Shaping a nanobody against a bacterial MBL fold metallo-hydrolase

How does a binder grip a surface where greasy side chains lie among acids and amides? This largely helical site on a bacterial MBL fold metallo-hydrolase posed that problem: covering its nonpolar groups also meant taking water away from their polar neighbours, which then needed new partners.

The target sequence was: MRFSVLGSGSGGNVSYVETRETRILVDAGLSCREIERRLGLLELEPTDVDGIVVTHEHIDHVRGVGVFARRYQVPVLINRATFSRCSGSIGNIPTPVFFNTGETLTFKDVEIHFISKCHDAADPVALTLSCDGYKLGLVTDLGRPTSLILDSIQGCDALVLEFNHDTEMLELGPYPLELKRRIRGPDGHLSNEQAAQILEMVAHEHLELIVLAHLSEVNNREQLAYREAKRIVEKACPRGPSIIVSTQNDPIPLVHIGAKAEGVSR

The starting nanobody was: QLQLVESGGGLVQAGGSMRLSCAASGFTLDGVSGWHRQAPGKQRELVAKILGDYAKYDDSVKGRFTISRDNTKNTVYLQMNSLKVEDTAVYYCAAYDLSSRDYDYYWGQGTQVTVSS

This is the structural model for those sequences.
């Protein structure tokens, strides 16, 4: 299994996941042109993408869904509540594939498990992707952890987790008070401190990689988020996972996970 | 002053039950909190930890011990059932303070639990 976070932040979120048989985007919150450009930086072909999975209807997750799906004639995996909220803005979808929150959907050689999460959207989901005994968790745009989320992401070999803000920077920062309250609220975003507590509960000796995602450009620093993640995982993981900070403007390197990924081609 | 204070330890016969309490003062238990134990001559080991209502247990205590939290009392509990002689240890409460810049993991002073046969 290989993956990358092509972009992460308020300007647009897109992840790429690849298995032996399957290549998918998780969200398409950038323009189709920008997604194509970033795939090209990783020597990946947009024509090889098999589908798009949508987590929720916010523009920074759906901006390019419609254009990309029509141009490459790929299915869009989306729940009905999310589709109802964004169908007008994304336009006609050639092949919508509706899932129910809480189910596991098989898409080619990948099992995708959809987990309800606390976020200000119609039916927002986190997800896990499993193939050949390897498990990737994508847990972003999350206001607080739930037992369902924590249980679902146990045993992940790699985790993409939101590290949105440093608590002090948000409190002292330039945002209006009402926006600060929304970000801190149960349907908002995880602080670095809250995200580190999730890692305390789910990190284990076989965790290979953590990607820190959705960092606020205003209310965070890469070094602050990295420090919090590292402090927790050094305690729980003797070898320590790789920790990569994702950004809005550049994809992370394409990463291989799992011992069965030997001899991985481009 | 930041403090974790354990209570409820003592002597109990094997097969018995005991409840430990840990009250936090000077900070709120809103992060991971839990219980560790140290038997004579052994390393301190995790017993149970909790975040929100999600708990994890060491395999040696699963099904016998239950960790819980009461936010209104700022207290974390360990209910210990079907106690064994091997459970004899000093039990320590520990918790993260999320309001601190250092996100320190605080320890209580410990409470002795002795299980007699």
């Amino acid at each position: 299994m290989r993956f990358s976070v092509l972009g992460s932040g308020s300007g647009g979120n897109v992840s790429y996941v690849e298995t032996r048989e399957t290549r998918i985007l998780v969200d398409a919150g950038l323009s189709c042109r920008e997604i194509e450009r970033r795939l090209g930086l990783l020597e990946l072909e947009p024509t090889d993408v098999d589908g798009i999975v949508v987590t929720h209807e916010h523009i920074d997750h759906v901006r390019g869904v419609g254009v990309f799906a029509r141009r490459y004639q790929v299915p869009v995996l989306i729940n009905r509540a999310t589709f109802s909220r964004c169908s007008g803005s994304i336009g006609n979808i050639p092949t919508p594939v509706f899932f129910n929150t809480g189910e596991t959907l098989t898409f080619k050689d990948v099992e995708i498990h959809f987990i309800s999460k606390c976020h200000d959207a119609a039916d927002p989901v986190a997800l896990t992707l499993s193939c050949d005994g390897y498990k990737l968790g994508l847990v972003t745009d999350l206001g607080r952890p739930t037992s369902l989320i924590l249980d679902s992401i146990q045993g992940c070999d790699a985790l993409v987790l939101e590290f949105n803000h440093d608590t002090e920077m948000l409190e002292l920062g330039p945002y209006p008070l009402e926006l600060k309250r929304r970000i801190r609220g149960p349907d908002g975003h995880l602080s670095n401190e809250q995200a580190a507590q999730i890692l305390e509960m789910v990190a284990h000796e076989h965790l290979e990689l953590i990607v820190l995602a959705h960092l606020s450009e205003v209310n965070n620093r890469e070094q602050l988020a990295y420090r919090e993640a590292k402090r927790i995982v050094e305690k729980a993981c003797p070898r320590g996972p790789s920790i990569i900070v994702s950004t809005q403007n550049d994809p992370i390197p394409l990463v291989h996970i799992g011992a069965k990924a030997e001899g991985v081609s481009r | 002053q930041l403090q974790l204070v354990e209570s409820g330890g003592g002597l109990v016969q094997a097969g018995g039950s005991m409840r430990l309490s840990c009250a936090a003062s000077g900070f709120t238990l809103d992060g991971v909190s839990g219980w560790h134990r140290q038997a004579p001559g052994k390393q301190r080991e995790l017993v149970a930890k909790i975040l929100g209502d999600y708990a994890k247990y060491d395999d040696s205590v699963k099904g016998r011990f239950t960790i819980s939290r009461d936010n209104t009392k700022n207290t974390v509990y360990l209910q210990m059932n079907s106690l064994k002689v091997e459970d004899t240890a000093v039990y320590y409460c520990a918790a993260y303070d999320l309001s601190s810049r250092d996100y320190d993991y605080y320890w209580g002073q410990g409470t002795q639990v002795t299980v007699s046969s």

All structures here were predicted, and every effect reflects a model's rating of the interface, with nothing measured. Numbering runs sequentially along each chain, without an antibody scheme. Mutations were always in the nanobody, and the residues they touched belonged to the target.

We begin with L98W in CDR3, where leucine rested against the target's Q197. The design scored below the starting nanobody. Tryptophan reached further, to P145, L190, Q194 and I198, but the binder's Y54 lost a hydrogen bond to the target's D151. The contacts did not clearly explain the drop.

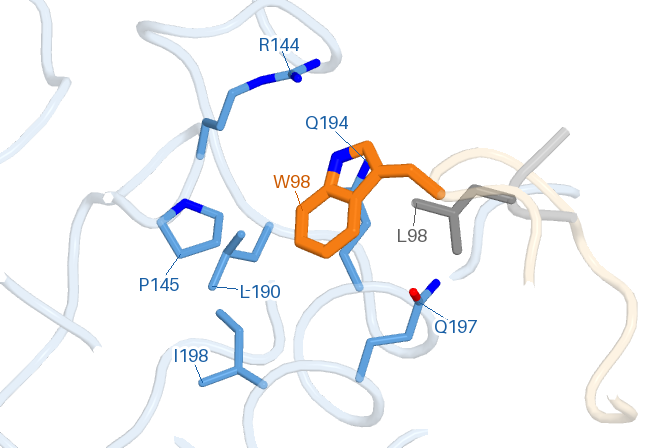
L98W, with the old binder laid onto the new pose, shows the old side chain in gray, the new in orange, and target residues including P145, Q194 and Q197 in blue. Here and below, any dashes link polar atoms that lie close in one sampled model; a bond that most other predictions lack is treated as absent in the text.

Y96K replaced a CDR3 tyrosine that touched Q197, E200 and I232 and hydrogen bonded to E200 and K235. By the model, this design was far less likely to bind than the start. No reliable pose emerged, so the cause remained unclear.

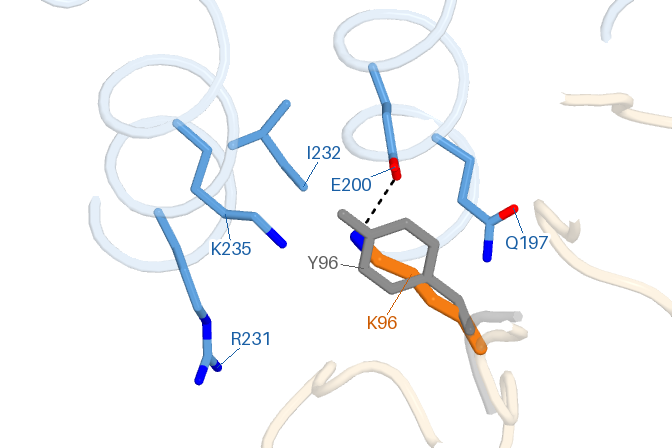
Y96K is shown with target residues Q197, E200, I232 and K235.

L98R exchanged the leucine beside Q197 for arginine. It was predicted to destabilize the starting complex greatly. Arginine only grazed Q197, suggesting that its flexible, charged side chain found little to hold there.

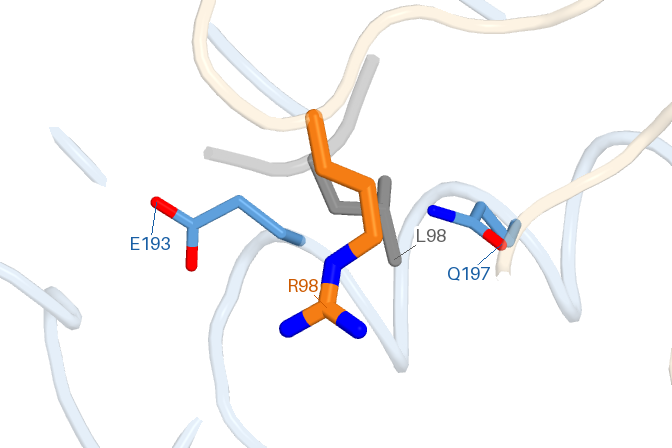
L98R appears beside target residues E193 and Q197.

V32I/Y96K/L98W combined two of those mutations with one in CDR1, where valine contacted Q197, E200 and M201. This was expected to be a stronger binder than the start, and it became the best design so far. I32 kept valine's contacts, K96 formed a salt bridge with E200, and W98 spread across P145, L190, Q194, Q197 and I198, its backbone bonding to Q194. Two mutations that hurt alone thus belonged to a favorable combination. Their effects apparently depended on context, and none could take sole credit.

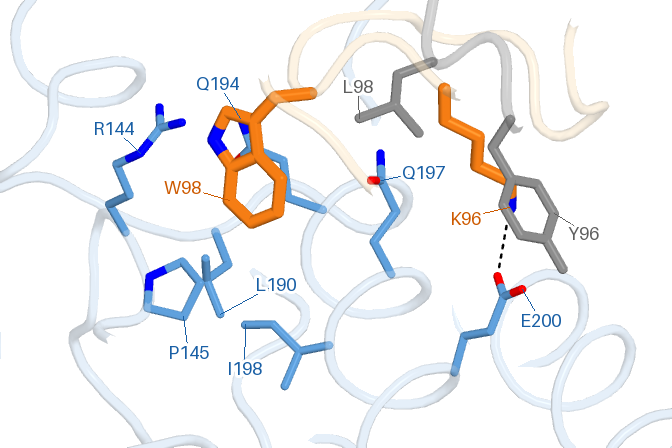
Y96K and L98W are shown with target residues including P145, Q194, Q197 and E200.

On that background, G52A added a methyl group at a CDR2 position with no steady target contact. The mutation was expected to enhance affinity and was carried forward. Alanine nestled against P145 and T146 and made a backbone-to-backbone hydrogen bond with S147. Being less flexible than glycine, it may also have steadied the loop.

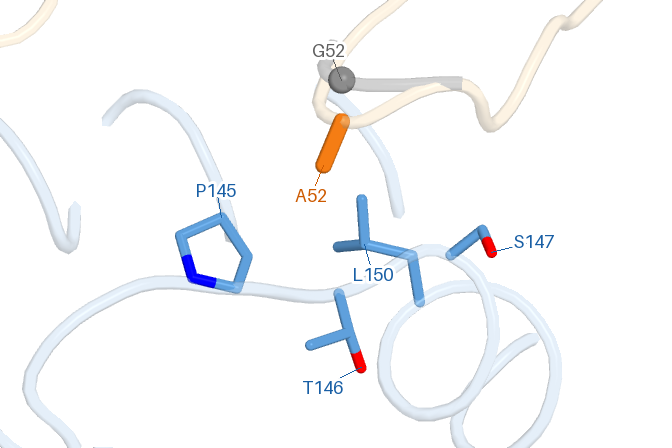
G52A appears with target residues P145, T146, S147 and L150.

W98L/R101Y/Y105H altered the broadly engaged tryptophan, an arginine paired with E168, and a tyrosine hydrogen bonded to E200. It scored far below the best design so far. Leucine reached only E193 and Q197, Y101 traded the salt bridge for a hydrogen bond to E171, and H105 had no lasting partner. Any of these changes could have contributed.

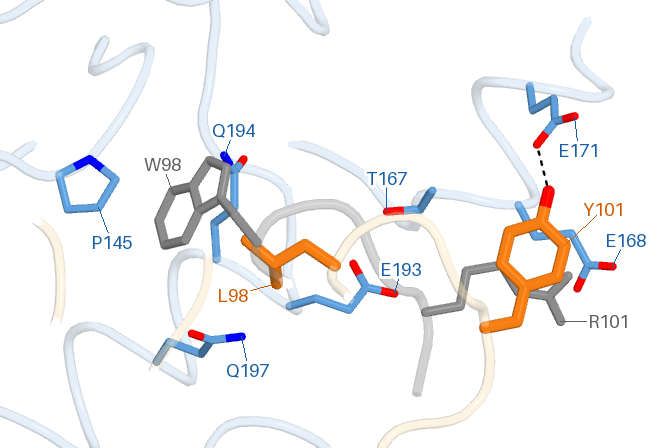
W98L and R101Y are shown with target residues including E168, E171, E193 and Q197.

G31T changed a CDR1 glycine that just brushed Q197. A much weaker binder was expected. Threonine leaned against Q197, while the backbone of the binder's D97 lost its hydrogen bond to that glutamine. Perhaps the branched side chain crowded the neighbouring loop, or the backbone needed glycine's freedom.

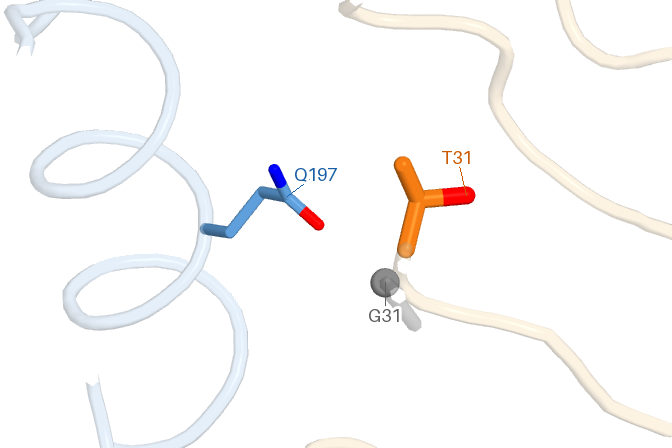
G31T appears beside the target's Q197.

W98L, on its own, removed the ring lying against R144, P145, L190, Q194, Q197 and I198. This was expected to reduce affinity sharply. Leucine retained only Q194, and the backbone hydrogen bonds from binder positions 97 and 98 disappeared. Although the starting nanobody had fared better with leucine, this background seemed to depend on the broad indole to seat CDR3.

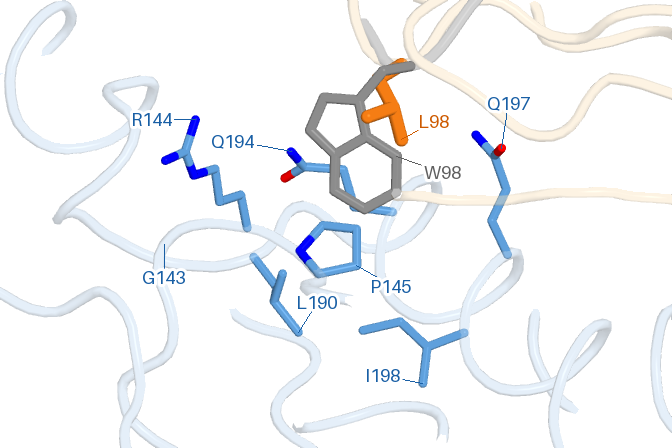
W98L is shown with target residues including P145, L190, Q194 and I198.

L51F enlarged a CDR2 leucine touching the nonpolar P145, L150, I198 and M201. The model rated this design less likely to bind. Phenylalanine kept those partners and added Q197, but the binder's A52 lost contact with P145, and its W98 with I198. The ring probably displaced its neighbours in a space already well filled.

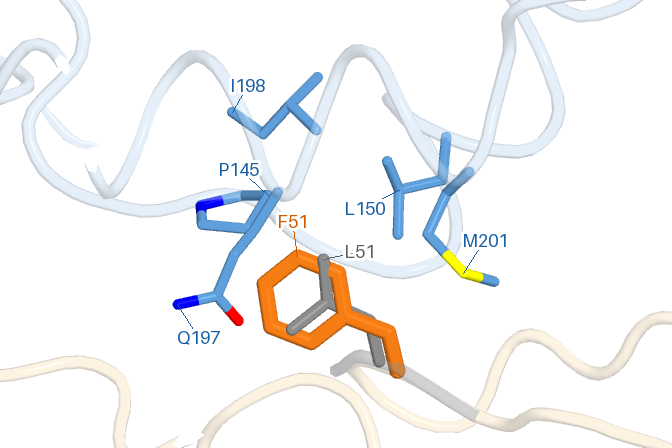
L51F appears among target residues P145, L150, Q197, I198 and M201.

G31L/D53L/W98F replaced two residues in faint contact with Q197 and S147, respectively, along with the tryptophan covering the patch around Q194. The prediction was a strongly destabilized complex. The model could not place this nanobody with confidence, leaving no contacts to interpret, though positions 31 and 98 had both been sensitive before.

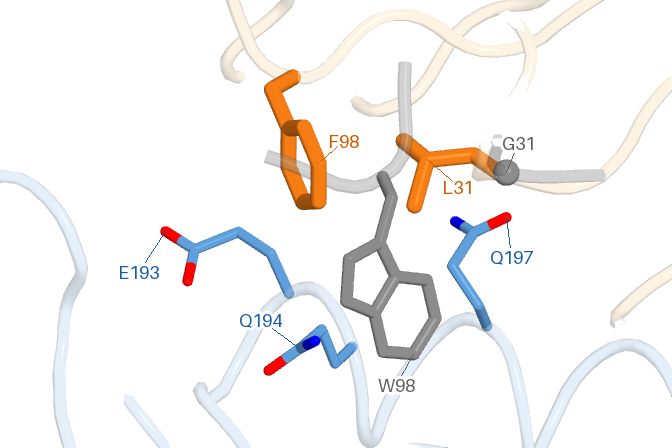
W98F and G31L, with the old binder laid onto the new pose, are shown with target residues E193, Q194 and Q197.

R101T shortened the CDR3 arginine that touched T167 and formed a salt bridge with E168. It scored about level with the best design so far and was not kept. Threonine held on to T167 without the charge pair, which suggested that the bridge added little, as is common where water competes.

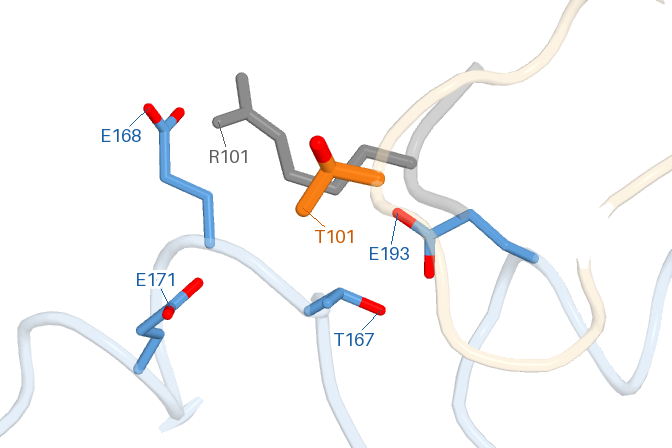
R101T appears with target residues T167, E168, E171 and E193.

L51T/Y103M/Y105M changed the leucine on the nonpolar patch and two CDR3 tyrosines, one against R231 and I232, the other bonded to E200. Binding became far less likely, by the model. T51 reached only M201, M103 lay among E193, A196, E228 and R231, and M105 made no stable contact. Lost nonpolar coverage at position 51 was a plausible cause, but could not be separated from the loss of the tyrosines.

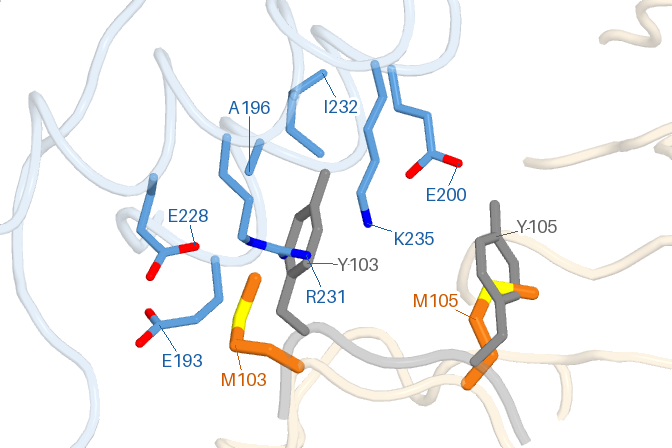
Y103M and Y105M are shown with target residues including E193, E200, E228 and R231.

Y105R put a positive charge in place of the tyrosine bonded to E200. Predicted affinity was essentially unchanged, and tyrosine stayed. Arginine formed a salt bridge with the same glutamate, so one polar interaction apparently substituted for another.

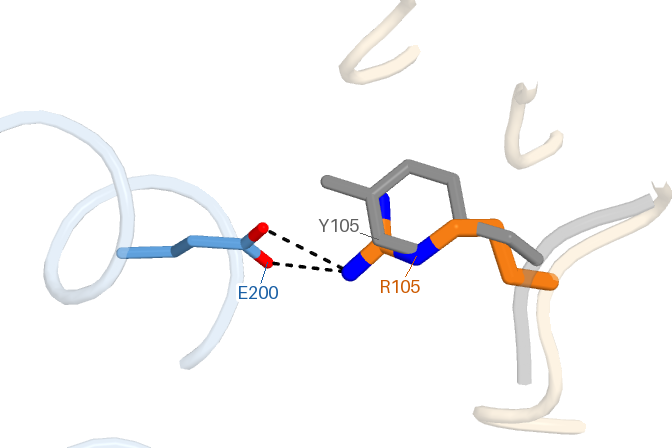
Y105R appears beside the target's E200.

K49S/L51V/Y54K altered CDR2, where lysine bonded to the backbone of E200, leucine covered the nonpolar patch, and tyrosine lay along S147, L150, D151 and Q154. The result was expected to be a far weaker binder. S49 scarcely reached M201, and V51 touched that residue alone. K54 gained a salt bridge with D151, which seemingly could not repay the lost contacts.

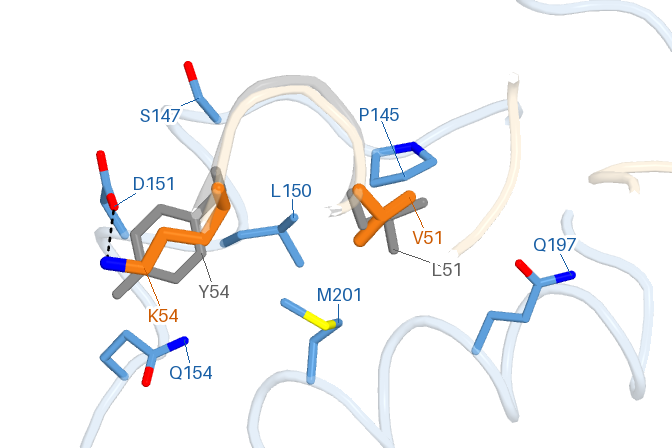
Y54K and L51V are shown with target residues including L150, D151, Q154 and M201.

I32N/K49L/K96N replaced the isoleucine against Q197, E200 and M201, together with the lysines that engaged the backbone and the charge of E200. It scored below the best design so far. N32 added hydrogen bonds to Q197 and E200, but L49 lost the backbone bond and N96 the salt bridge. The new polar contacts may not have covered those losses.

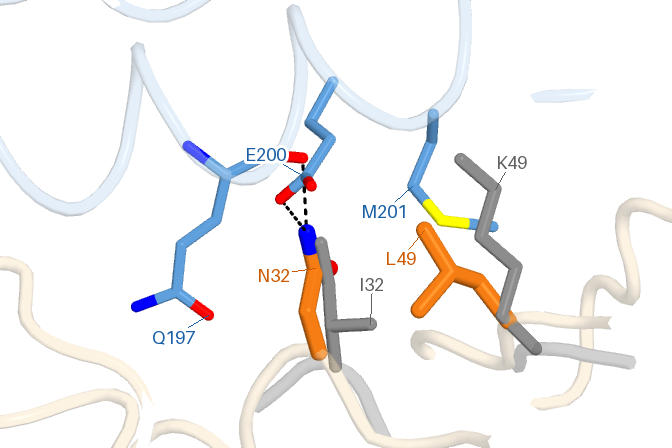
I32N and K49L appear with target residues Q197, E200 and M201.

The best design overall was V32I/G52A/Y96K/L98W. It had a confidently modelled interface and was expected to be a far stronger binder than the start.

Its sequence was: QLQLVESGGGLVQAGGSMRLSCAASGFTLDGISGWHRQAPGKQRELVAKILADYAKYDDSVKGRFTISRDNTKNTVYLQMNSLKVEDTAVYYCAAKDWSSRDYDYYWGQGTQVTVSS

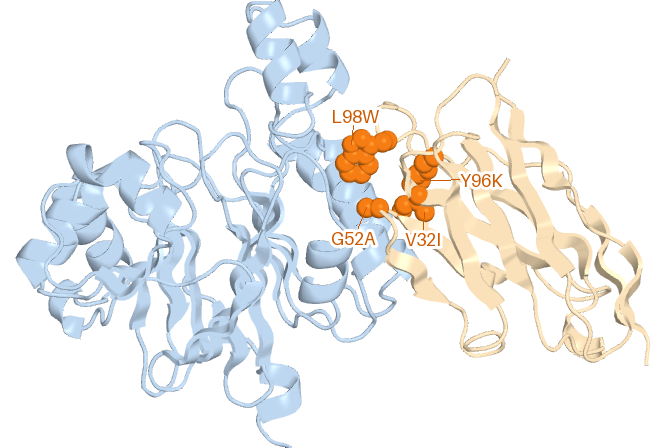
The whole final complex is shown with the target in pale blue, the binder in pale orange, and side chains that differ from the start as orange spheres.

So what did this target want? The predictions favored closely fitted nonpolar coverage around its P145, I198 and M201. On the binder, that meant leucine at 51, a small alanine at 52, and tryptophan at 98 in the company of I32 and K96. They also favored a design whose backbone bonded to the target's S147, Q194 and Q197, with hydrogen bond donors or positive charges at binder positions 49, 96 and 105 facing the target's E200.

The model tolerated threonine at binder position 101 and arginine at 105. It disfavored replacing G31 with a larger residue, putting phenylalanine at 51, shrinking W98 once its companions were present, and combinations that shortened L51, even when a new salt bridge came with them.